Side-chain edits in a nanobody against PTS lactose/cellobiose transporter subunit IIA

The target was PTS lactose/cellobiose transporter subunit IIA from the Terrabacteria group.

Target sequence: MVDLQIENIMQIIANAGNAKSEGMEALQYAKKGEFTSAHEHLESANNSLTQAHNAQTKLLSEEASGTKFEVNLITIHSQDHLMNAITFIDLVTEIISILEEKKS

Starting nanobody, numbered sequentially rather than by an antibody scheme: QVQLVESGGGLVQPGGSLRLSCAASGFNFKLYNMYWVRQPPGKGLEWVSGITLRKRTTIYADSVEGRFTIIRDNDKKMVYLQMTSLKTEDTAVYYCAKGRVFLEHGFLVYEGQGTQVTVSS

Predicted starting complex, target first:
């Protein structure tokens, strides 16, 4: 039974996806000059990244203790989503900082 | 330029309390997650605590959870670490740090001299 692996993989994918969605919302608000709303969406994005990271940490801890996980496309997909979300939020935060400076 | 200036350290007895402060300048403080890290004598850096830009999420190292509280004041651009029930193993130089992505091992930037906390009888 691989229910725990699949559960954590789905948590990674769902939370990474939500983080990117929230980051895009933050950027749209910042483009309108609505920076309080942009910051709220960045907060939500970071909360989702924490949850995705926690799910990944559970998998890494189990693998380090000797559990052998199947390497398959859904597992690889989850890692792509997480890494993309991290890079996306990192960049969006910098773009919002730039937009706030220009709005002075 | 980014500046993070730590203060509030000192010599305390085991079981005592201290409140560390970090004054931030030179960057858009409200956009960054903030952290405390520490360097015990003869050891590398350990992360201690973190708080998100809007303060809804805090994280703590297992060794300090329940004893330390991270606080931020976005209007004053300040981060605090309220420490209670201090132990000798809490002896370290404490630094504040910032990051755009909220992960325990994320992209942290620290620049201050740190503030020394010494817990000794």
């Amino acid at each position: 039974m691989v229910d725990l692996q699949i559960e954590n993989i789905m948590q990674i994918i769902a939370n990474a996806g939500n983080a990117k969605s929230e980051g895009m919302e933050a950027l749209q608000y910042a483009k309108k000059g609505e920076f309080t709303s942009a910051h709220e969406h960045l907060e939500s994005a970071n909360n989702s990244l924490t949850q995705a990271h926690n799910a990944q940490t559970k998998l890494l801890s189990e693998e380090a203790s000797g559990t052998k996980f199947e390497v398959n496309l859904i597992t690889i997909h989850s890692q792509d989503h997480l890494m993309n979300a991290i890079t996306f939020i990192d960049l969006v935060t910098e773009i919002i900082s730039i937009l706030e400076e220009k709005k002075s | 330029q980014v500046q993070l200036v730590e203060s509030g350290g000192g010599l305390v007895q085991p079981g005592g309390s201290l409140r560390l402060s970090c004054a931030a300048s030179g960057f858009n403080f409200k956009l960054y997650n903030m952290y405390w890290v520490r360097q015990p004598p003869g050891k590398g850096l350990e992360w201690v605590s973190g708080i998100t830009l809007r303060k809804r999420t805090t994280i703590y190292a297992d060794s300090v959870e329940g004893r330390f509280t991270i606080i931020r004041d976005n209007d004053k651009k300040m981060v605090y670490l309220q420490m209670t029930s201090l132990k000798t193993e809490d002896t370290a130089v404490y630094y504040c740090a910032k990051g755009r992505v909220f992960l325990e091992h994320g992209f942290l930037v620290y620049e201050g001299q740190g503030t020394q906390v010494t817990v000794s009888s």

Every structure and effect described here was computed, and none was confirmed by experiment.

The first step was V101→E, at a binder valine that rested against I86, I89 and D90 of the target. The model suggested that this edit greatly hindered recognition of the target, and it gave no reliable placement for the variant. Glutamate probably brought a negative charge too close to the target's D90, while offering a poor partner to the nonpolar isoleucines. Valine stayed.

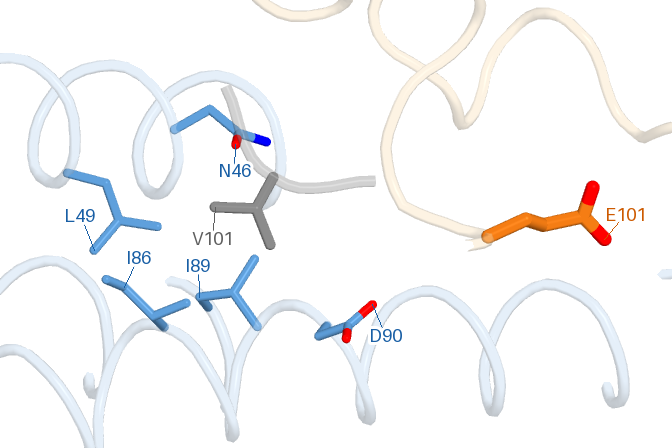
V101→E overlaid on the earlier design's pose, with the old side chain gray, the new one orange and target residues, including I86, I89 and D90, blue. Only one of the repeated predictions is pictured each time, with dashes for its possible hydrogen bonds; the text counts only contacts that most of the models share.

Next came F102→L. The binder's phenylalanine lay against target N46 and also made a backbone hydrogen bond to it. The variant was predicted to fall far short of the starting design, and its contacts could not be assigned. Leucine can form the same backbone bonds, so the likely loss was the broad, flat ring, which may have covered N46 or supported the shape of the loop.

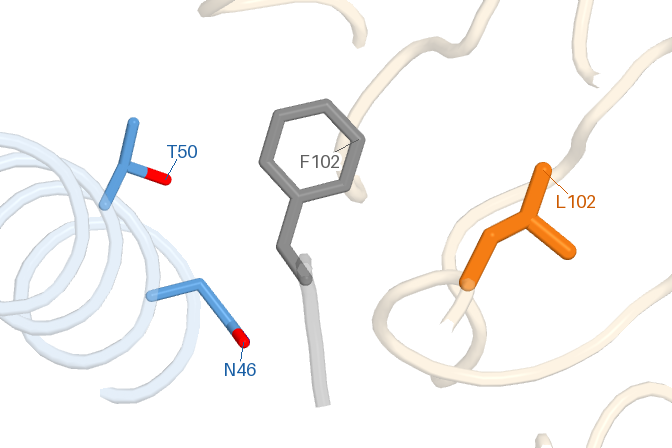
F102→L overlaid on the earlier pose, beside target N46 and T50.

The edit R56→G removed a binder side chain that formed a salt bridge with target E40 and leaned on target E43, to which the residue also made a backbone hydrogen bond. The sequence containing glycine was predicted to bind much more loosely, with no dependable binding geometry. Losing a positive charge beside these glutamates was a plausible cause, perhaps compounded by a more flexible backbone.

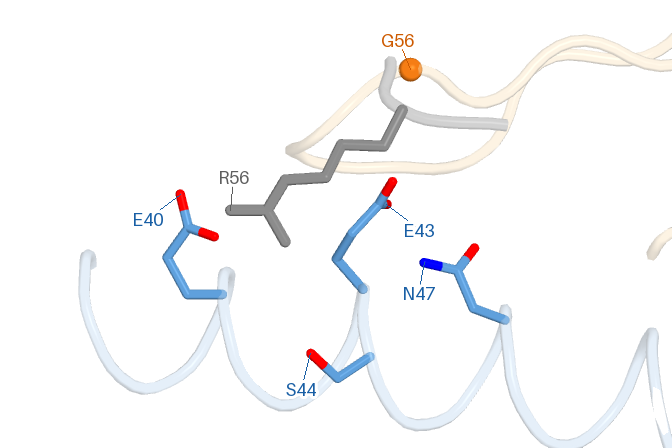
R56→G overlaid on the earlier pose, near target E40, E43, S44 and N47.

In the following step, L53→S replaced a binder leucine that nestled against target H39, L42 and E43 and made a backbone hydrogen bond to E43. This edit sharply weakened computed binding and left the arrangement of the complex uncertain. Serine was probably too short and polar to cover the target's L42 and the nonpolar parts of its neighbours.

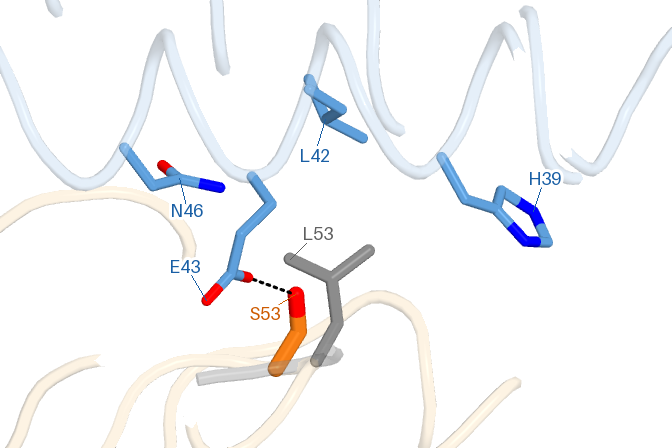
L53→S with target H39, L42, E43 and N46.

Another binder leucine, in contact with target H39, I96 and S97, was changed by L31→T. With threonine there, the modelled hold on the target loosened greatly, and no trustworthy pose emerged. Threonine has less hydrocarbon surface and carries a hydroxyl, which may have been costly to bury beside the target's I96. The starting sequence remained the best design so far.

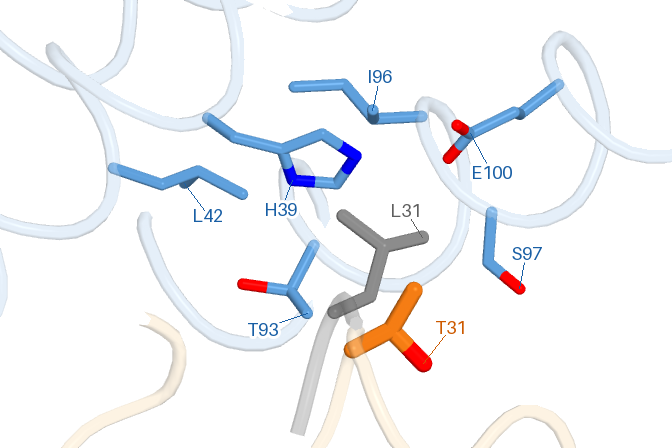
L31→T among target H39, L42, T93, I96, S97 and E100.

The edit R54→S shortened a binder arginine that stretched along target H39, E40 and E43, with a salt bridge to E40 and a backbone hydrogen bond to E43. The model suggested that recognition suffered badly, and it could not settle where the variant sat. The edit removed charge and bulk together, but one reasonable reading was that serine left too little side chain to cover this stretch of helix.

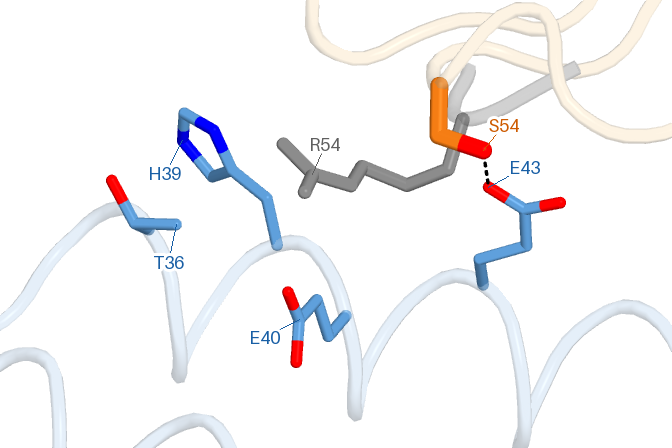
R54→S with target T36, H39, E40 and E43.

The next step, L103→Y, put an aromatic ring where the binder's leucine touched target H53 and I86. In the prediction, this variant underperformed the best design so far by a wide margin. No reliable contacts were available to explain it, although a longer, rigid side chain ending in a hydroxyl may not have fitted the space that leucine occupied.

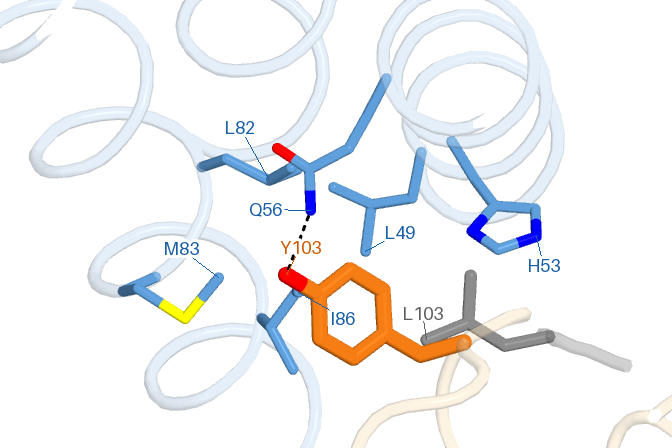
L103→Y with surrounding target residues, including L49, H53 and I86.

With R56→Y, tyrosine replaced the binder arginine that paired with target E40 and lay against E43. The resulting sequence was expected to bind far more loosely and could not be placed with confidence. Since a large neutral residue and glycine had both fared poorly, bulk alone seemed insufficient here. The position probably depended on arginine's charge and flexible reach, and arginine was retained.

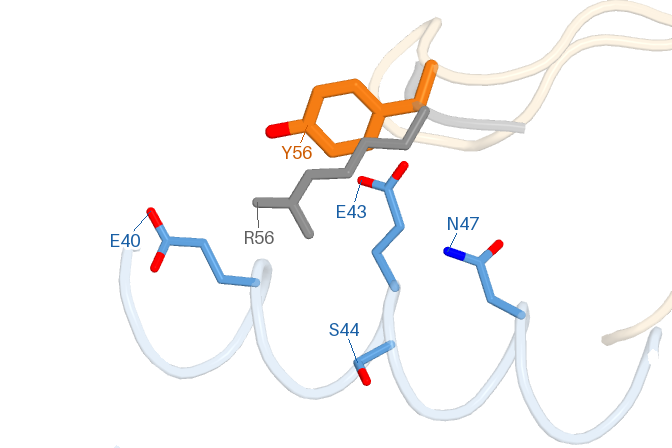
R56→Y beside target E40, E43, S44 and N47.

The edit L31→I exchanged the binder leucine on target H39, I96 and S97 for its isomer, which branches closer to the backbone. It strengthened predicted binding. Isoleucine kept those contacts and also reached target L42 and T93, although elsewhere the binder's V101 lost touch with target I86. Size and hydrophobicity hardly changed, so the gain probably came from a shape that sat better in this patch. I31 was carried forward.

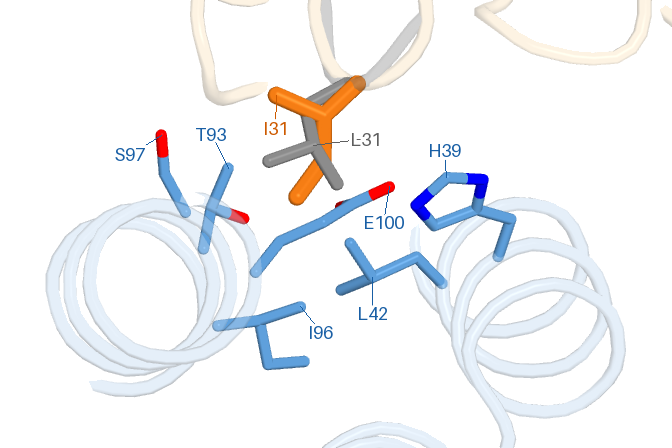
L31→I among target H39, L42, T93, I96 and S97.

On that background, L53→F enlarged the binder residue that met target H39, L42 and E43. With phenylalanine, the computed hold on the target became much looser, and the pose was unresolved. Taken with the serine result, this suggested a site sensitive to size as well as polarity: the ring was hydrophobic, but probably too bulky or rigid to sit where leucine had.

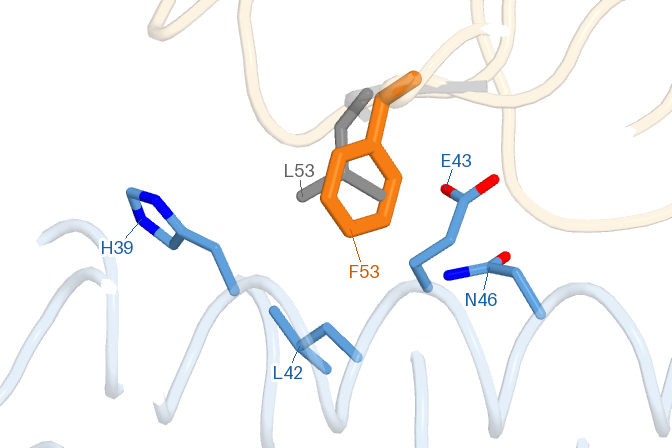
L53→F with target H39, L42, E43 and N46.

The edit R54→S was then made in the design carrying I31, where the binder's arginine still lay along target H39, E40 and E43 and formed a salt bridge with E40. The model again indicated severely hindered recognition, without a credible pose. Isoleucine at binder position 31 apparently could not make up for the surface lost when this side chain was cut short.

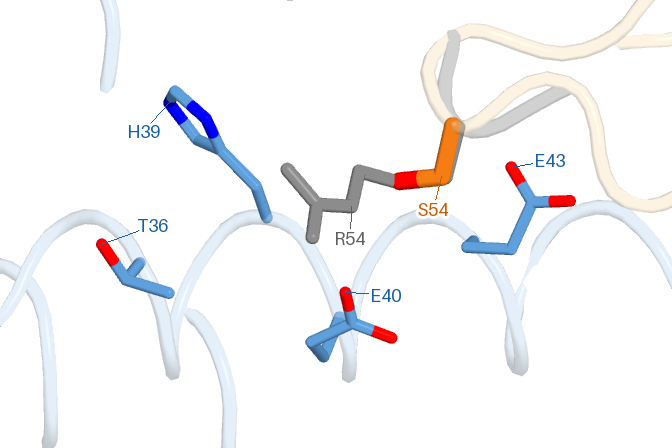
R54→S shown against target T36, H39, E40 and E43.

The step N33→P altered a binder asparagine that only grazed target N46. The variant's predicted standing was far below the best design so far, and its geometry was uncertain. So faint a contact did not explain so large an effect. Proline restricts the backbone and removes its amide hydrogen, so it may have distorted the strand that follows the nanobody's first binding loop.

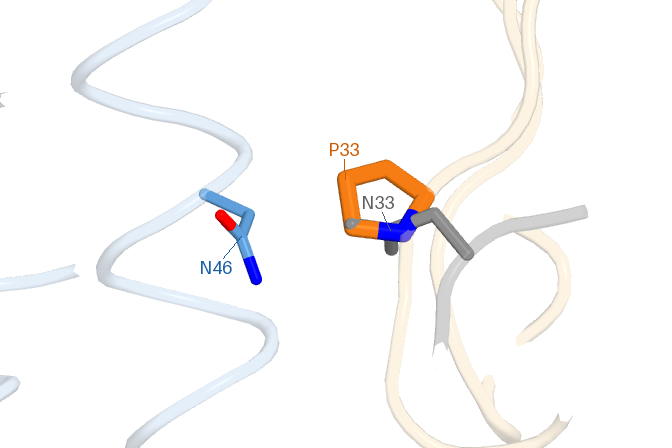
N33→P next to target N46.

Near the start of that loop, N28→H replaced a binder asparagine that was hydrogen bonded to target E100. The sequence containing histidine was modelled as binding much more loosely, with no well-defined placement. Histidine can also donate a hydrogen bond, but its larger ring holds the donor at a different distance and angle, which may not have suited the glutamate.

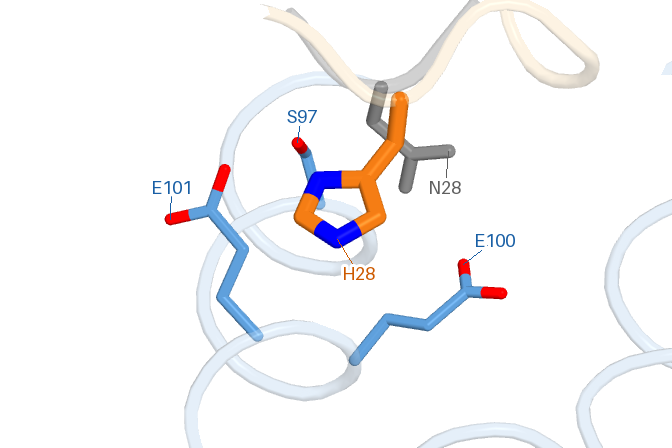
N28→H overlaid on the earlier pose, near target S97, E100 and E101.

The edit I31→M put an unbranched side chain where the binder's isoleucine contacted target H39, L42, T93, I96 and S97. It greatly weakened predicted binding. Methionine still reached H39, T93, I96 and S97, but no longer met L42. That gap, along with the cost of ordering a flexible chain, may have accounted for the decline. Isoleucine stayed, the only residue tried here that was seen to engage the target's L42.

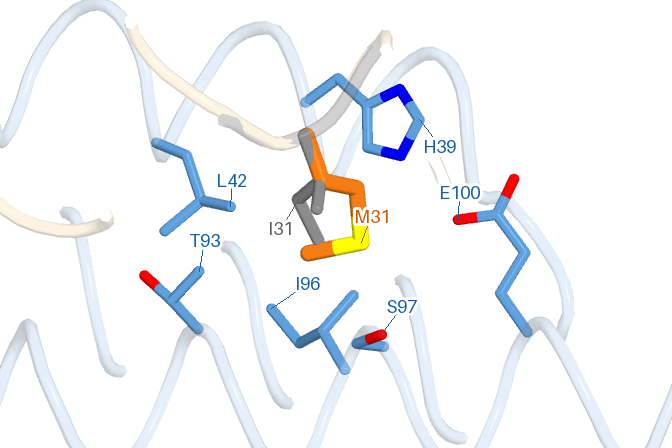
I31→M among target H39, L42, T93, I96 and S97.

Next, R54→L placed a neutral side chain where the binder's arginine ran along target H39, E40 and E43 and paired with the charge of E40. With leucine, the predicted hold on the target tightened. The salt bridge disappeared, but the packing against those residues and the backbone hydrogen bond to E43 remained. Elsewhere, binder R100 picked up packing against target D90, and binder F102 gained a backbone hydrogen bond to target T50. Covering the helix therefore seemed to matter more than charge at position 54, which would also explain the serine results. L54 joined I31 in the best design so far.

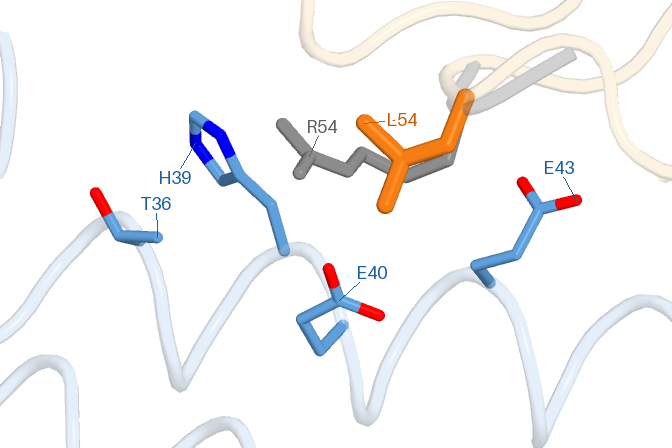
R54→L with target T36, H39, E40 and E43.

The edit T52→K introduced a positive charge at a binder threonine that touched target E43 and hydrogen bonded to it. The model suggested that this strongly hindered recognition, and it offered no dependable view of the new contacts. Although lysine complements glutamate in charge, it was probably too long for a spot where threonine already reached its partner and other binder residues crowded around.

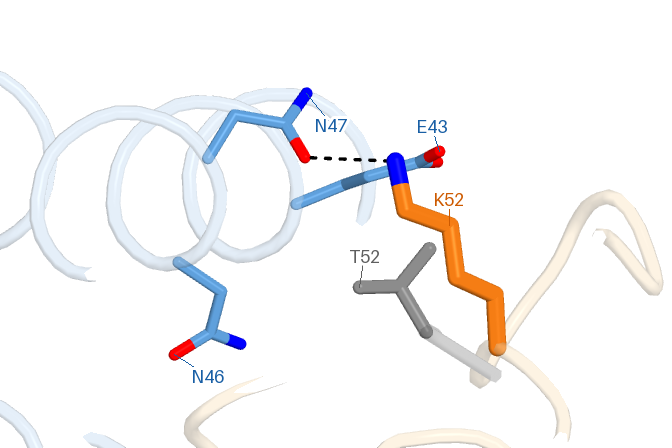
T52→K beside target E43, N46 and N47.

In the step E104→P, proline replaced a binder glutamate that made only glancing contact with target H53. The variant was predicted to roughly match the best design so far. Proline settled against H53, while the binder's K30 lost its contact with target H39, so a gain and a loss may have offset each other. The edit was not carried forward.

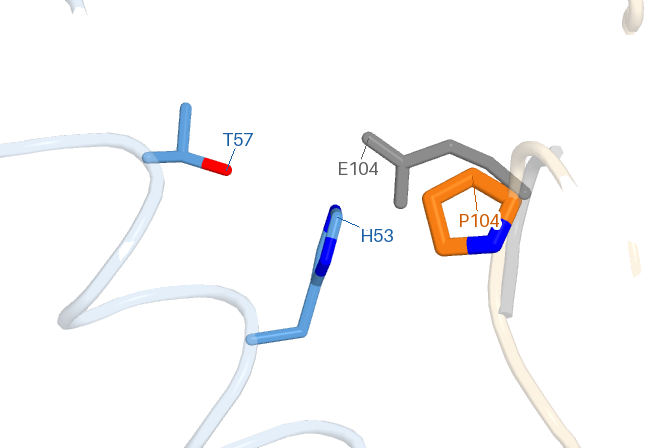
E104→P near target H53 and T57.

The edit L54→I moved the branch point of the binder residue that covered target H39, E40 and E43 and made a backbone hydrogen bond to E43. The sequence containing isoleucine was computed to bind far more loosely, and its pose was unreliable. Branching next to the backbone may have disturbed the turn or its approach to the helix. The same exchange had helped at position 31, so the choice between these isomers appeared to depend on local shape. Leucine stayed.

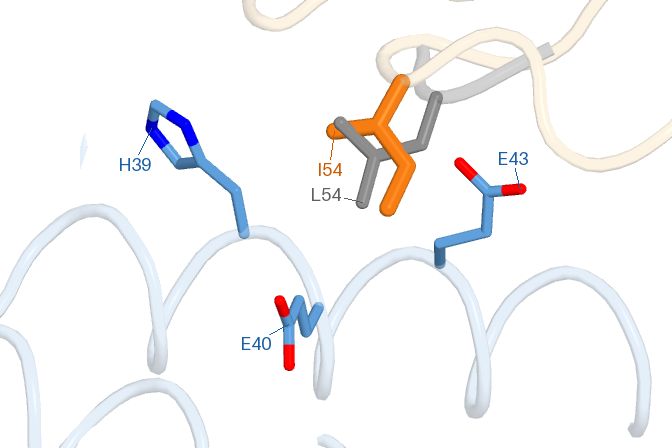
L54→I with target H39, E40 and E43.

The edit F107→W enlarged a binder ring that rested on target I86. It strengthened modelled binding and was kept. Tryptophan itself made no consistent contact with the target, so direct packing did not explain the gain. Elsewhere, binder N33 formed a hydrogen bond to target N46, binder L53 recovered its backbone hydrogen bond to target E43, and binder V101 reached target L49. The larger ring may have acted indirectly, by adjusting how the binding loops sat.

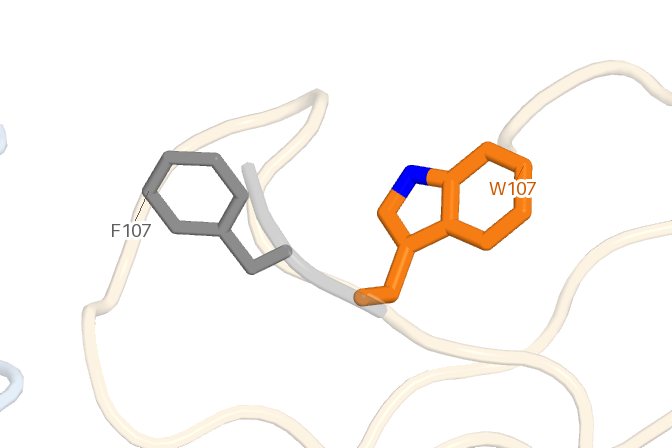
F107→W with the earlier binder overlaid on the new pose and no target residue near enough to be drawn.

The best design overall carried L31→I/R54→L/F107→W and was predicted to bind far better than the starting nanobody.

Final sequence: QVQLVESGGGLVQPGGSLRLSCAASGFNFKIYNMYWVRQPPGKGLEWVSGITLLKRTTIYADSVEGRFTIIRDNDKKMVYLQMTSLKTEDTAVYYCAKGRVFLEHGWLVYEGQGTQVTVSS

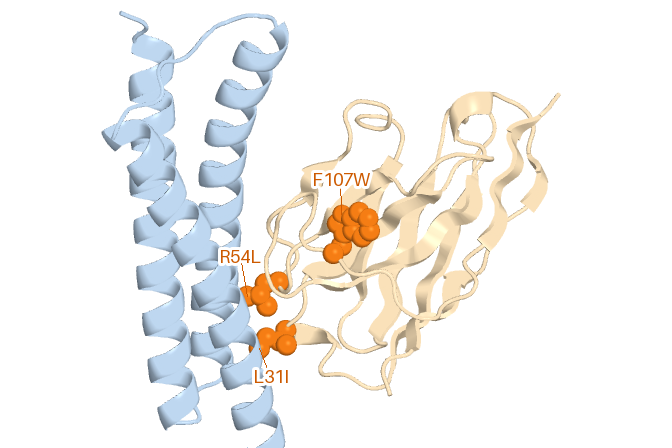
The whole final complex, with the target pale blue, the binder pale orange and the side chains of I31, L54 and W107 as orange spheres.

On this helical, acidic face of the target, the predictions favored closely fitted nonpolar side chains flanked by polar partners. Around target H39 and L42, they favored isoleucine at binder position 31 and leucine at 53 and 54. Along the surface formed by target N46, L49, H53, I86 and I89, they favored keeping the binder's small nonpolar V101, aromatic F102 and aliphatic L103. Tryptophan was preferred at binder position 107, apparently in a supporting role.

Positive charge was favored selectively. Binder R56, paired with target E40, tolerated neither replacement tried, whereas position 54 did better with leucine and position 52 did much worse with lysine. The short hydrogen-bonding binder residues N28, N33 and T52, facing target E100, N46 and E43 respectively, were each preferred to the alternative tested. The final interface also included binder R100 paired with target D90 and E94, binder K30 with target E100, and binder T57 with target N47, though no edit tested their importance.

The predictions argued against giving the binder an acid at 101, small polar residues at 31, 53 or 54, aromatic rings at 53 or 103, or proline at 33. They also disfavored changes as mild as methionine at 31, isoleucine at 54 and leucine at 102. At these positions, they favored a hydrophobic side chain only when it also had the shape to suit its site.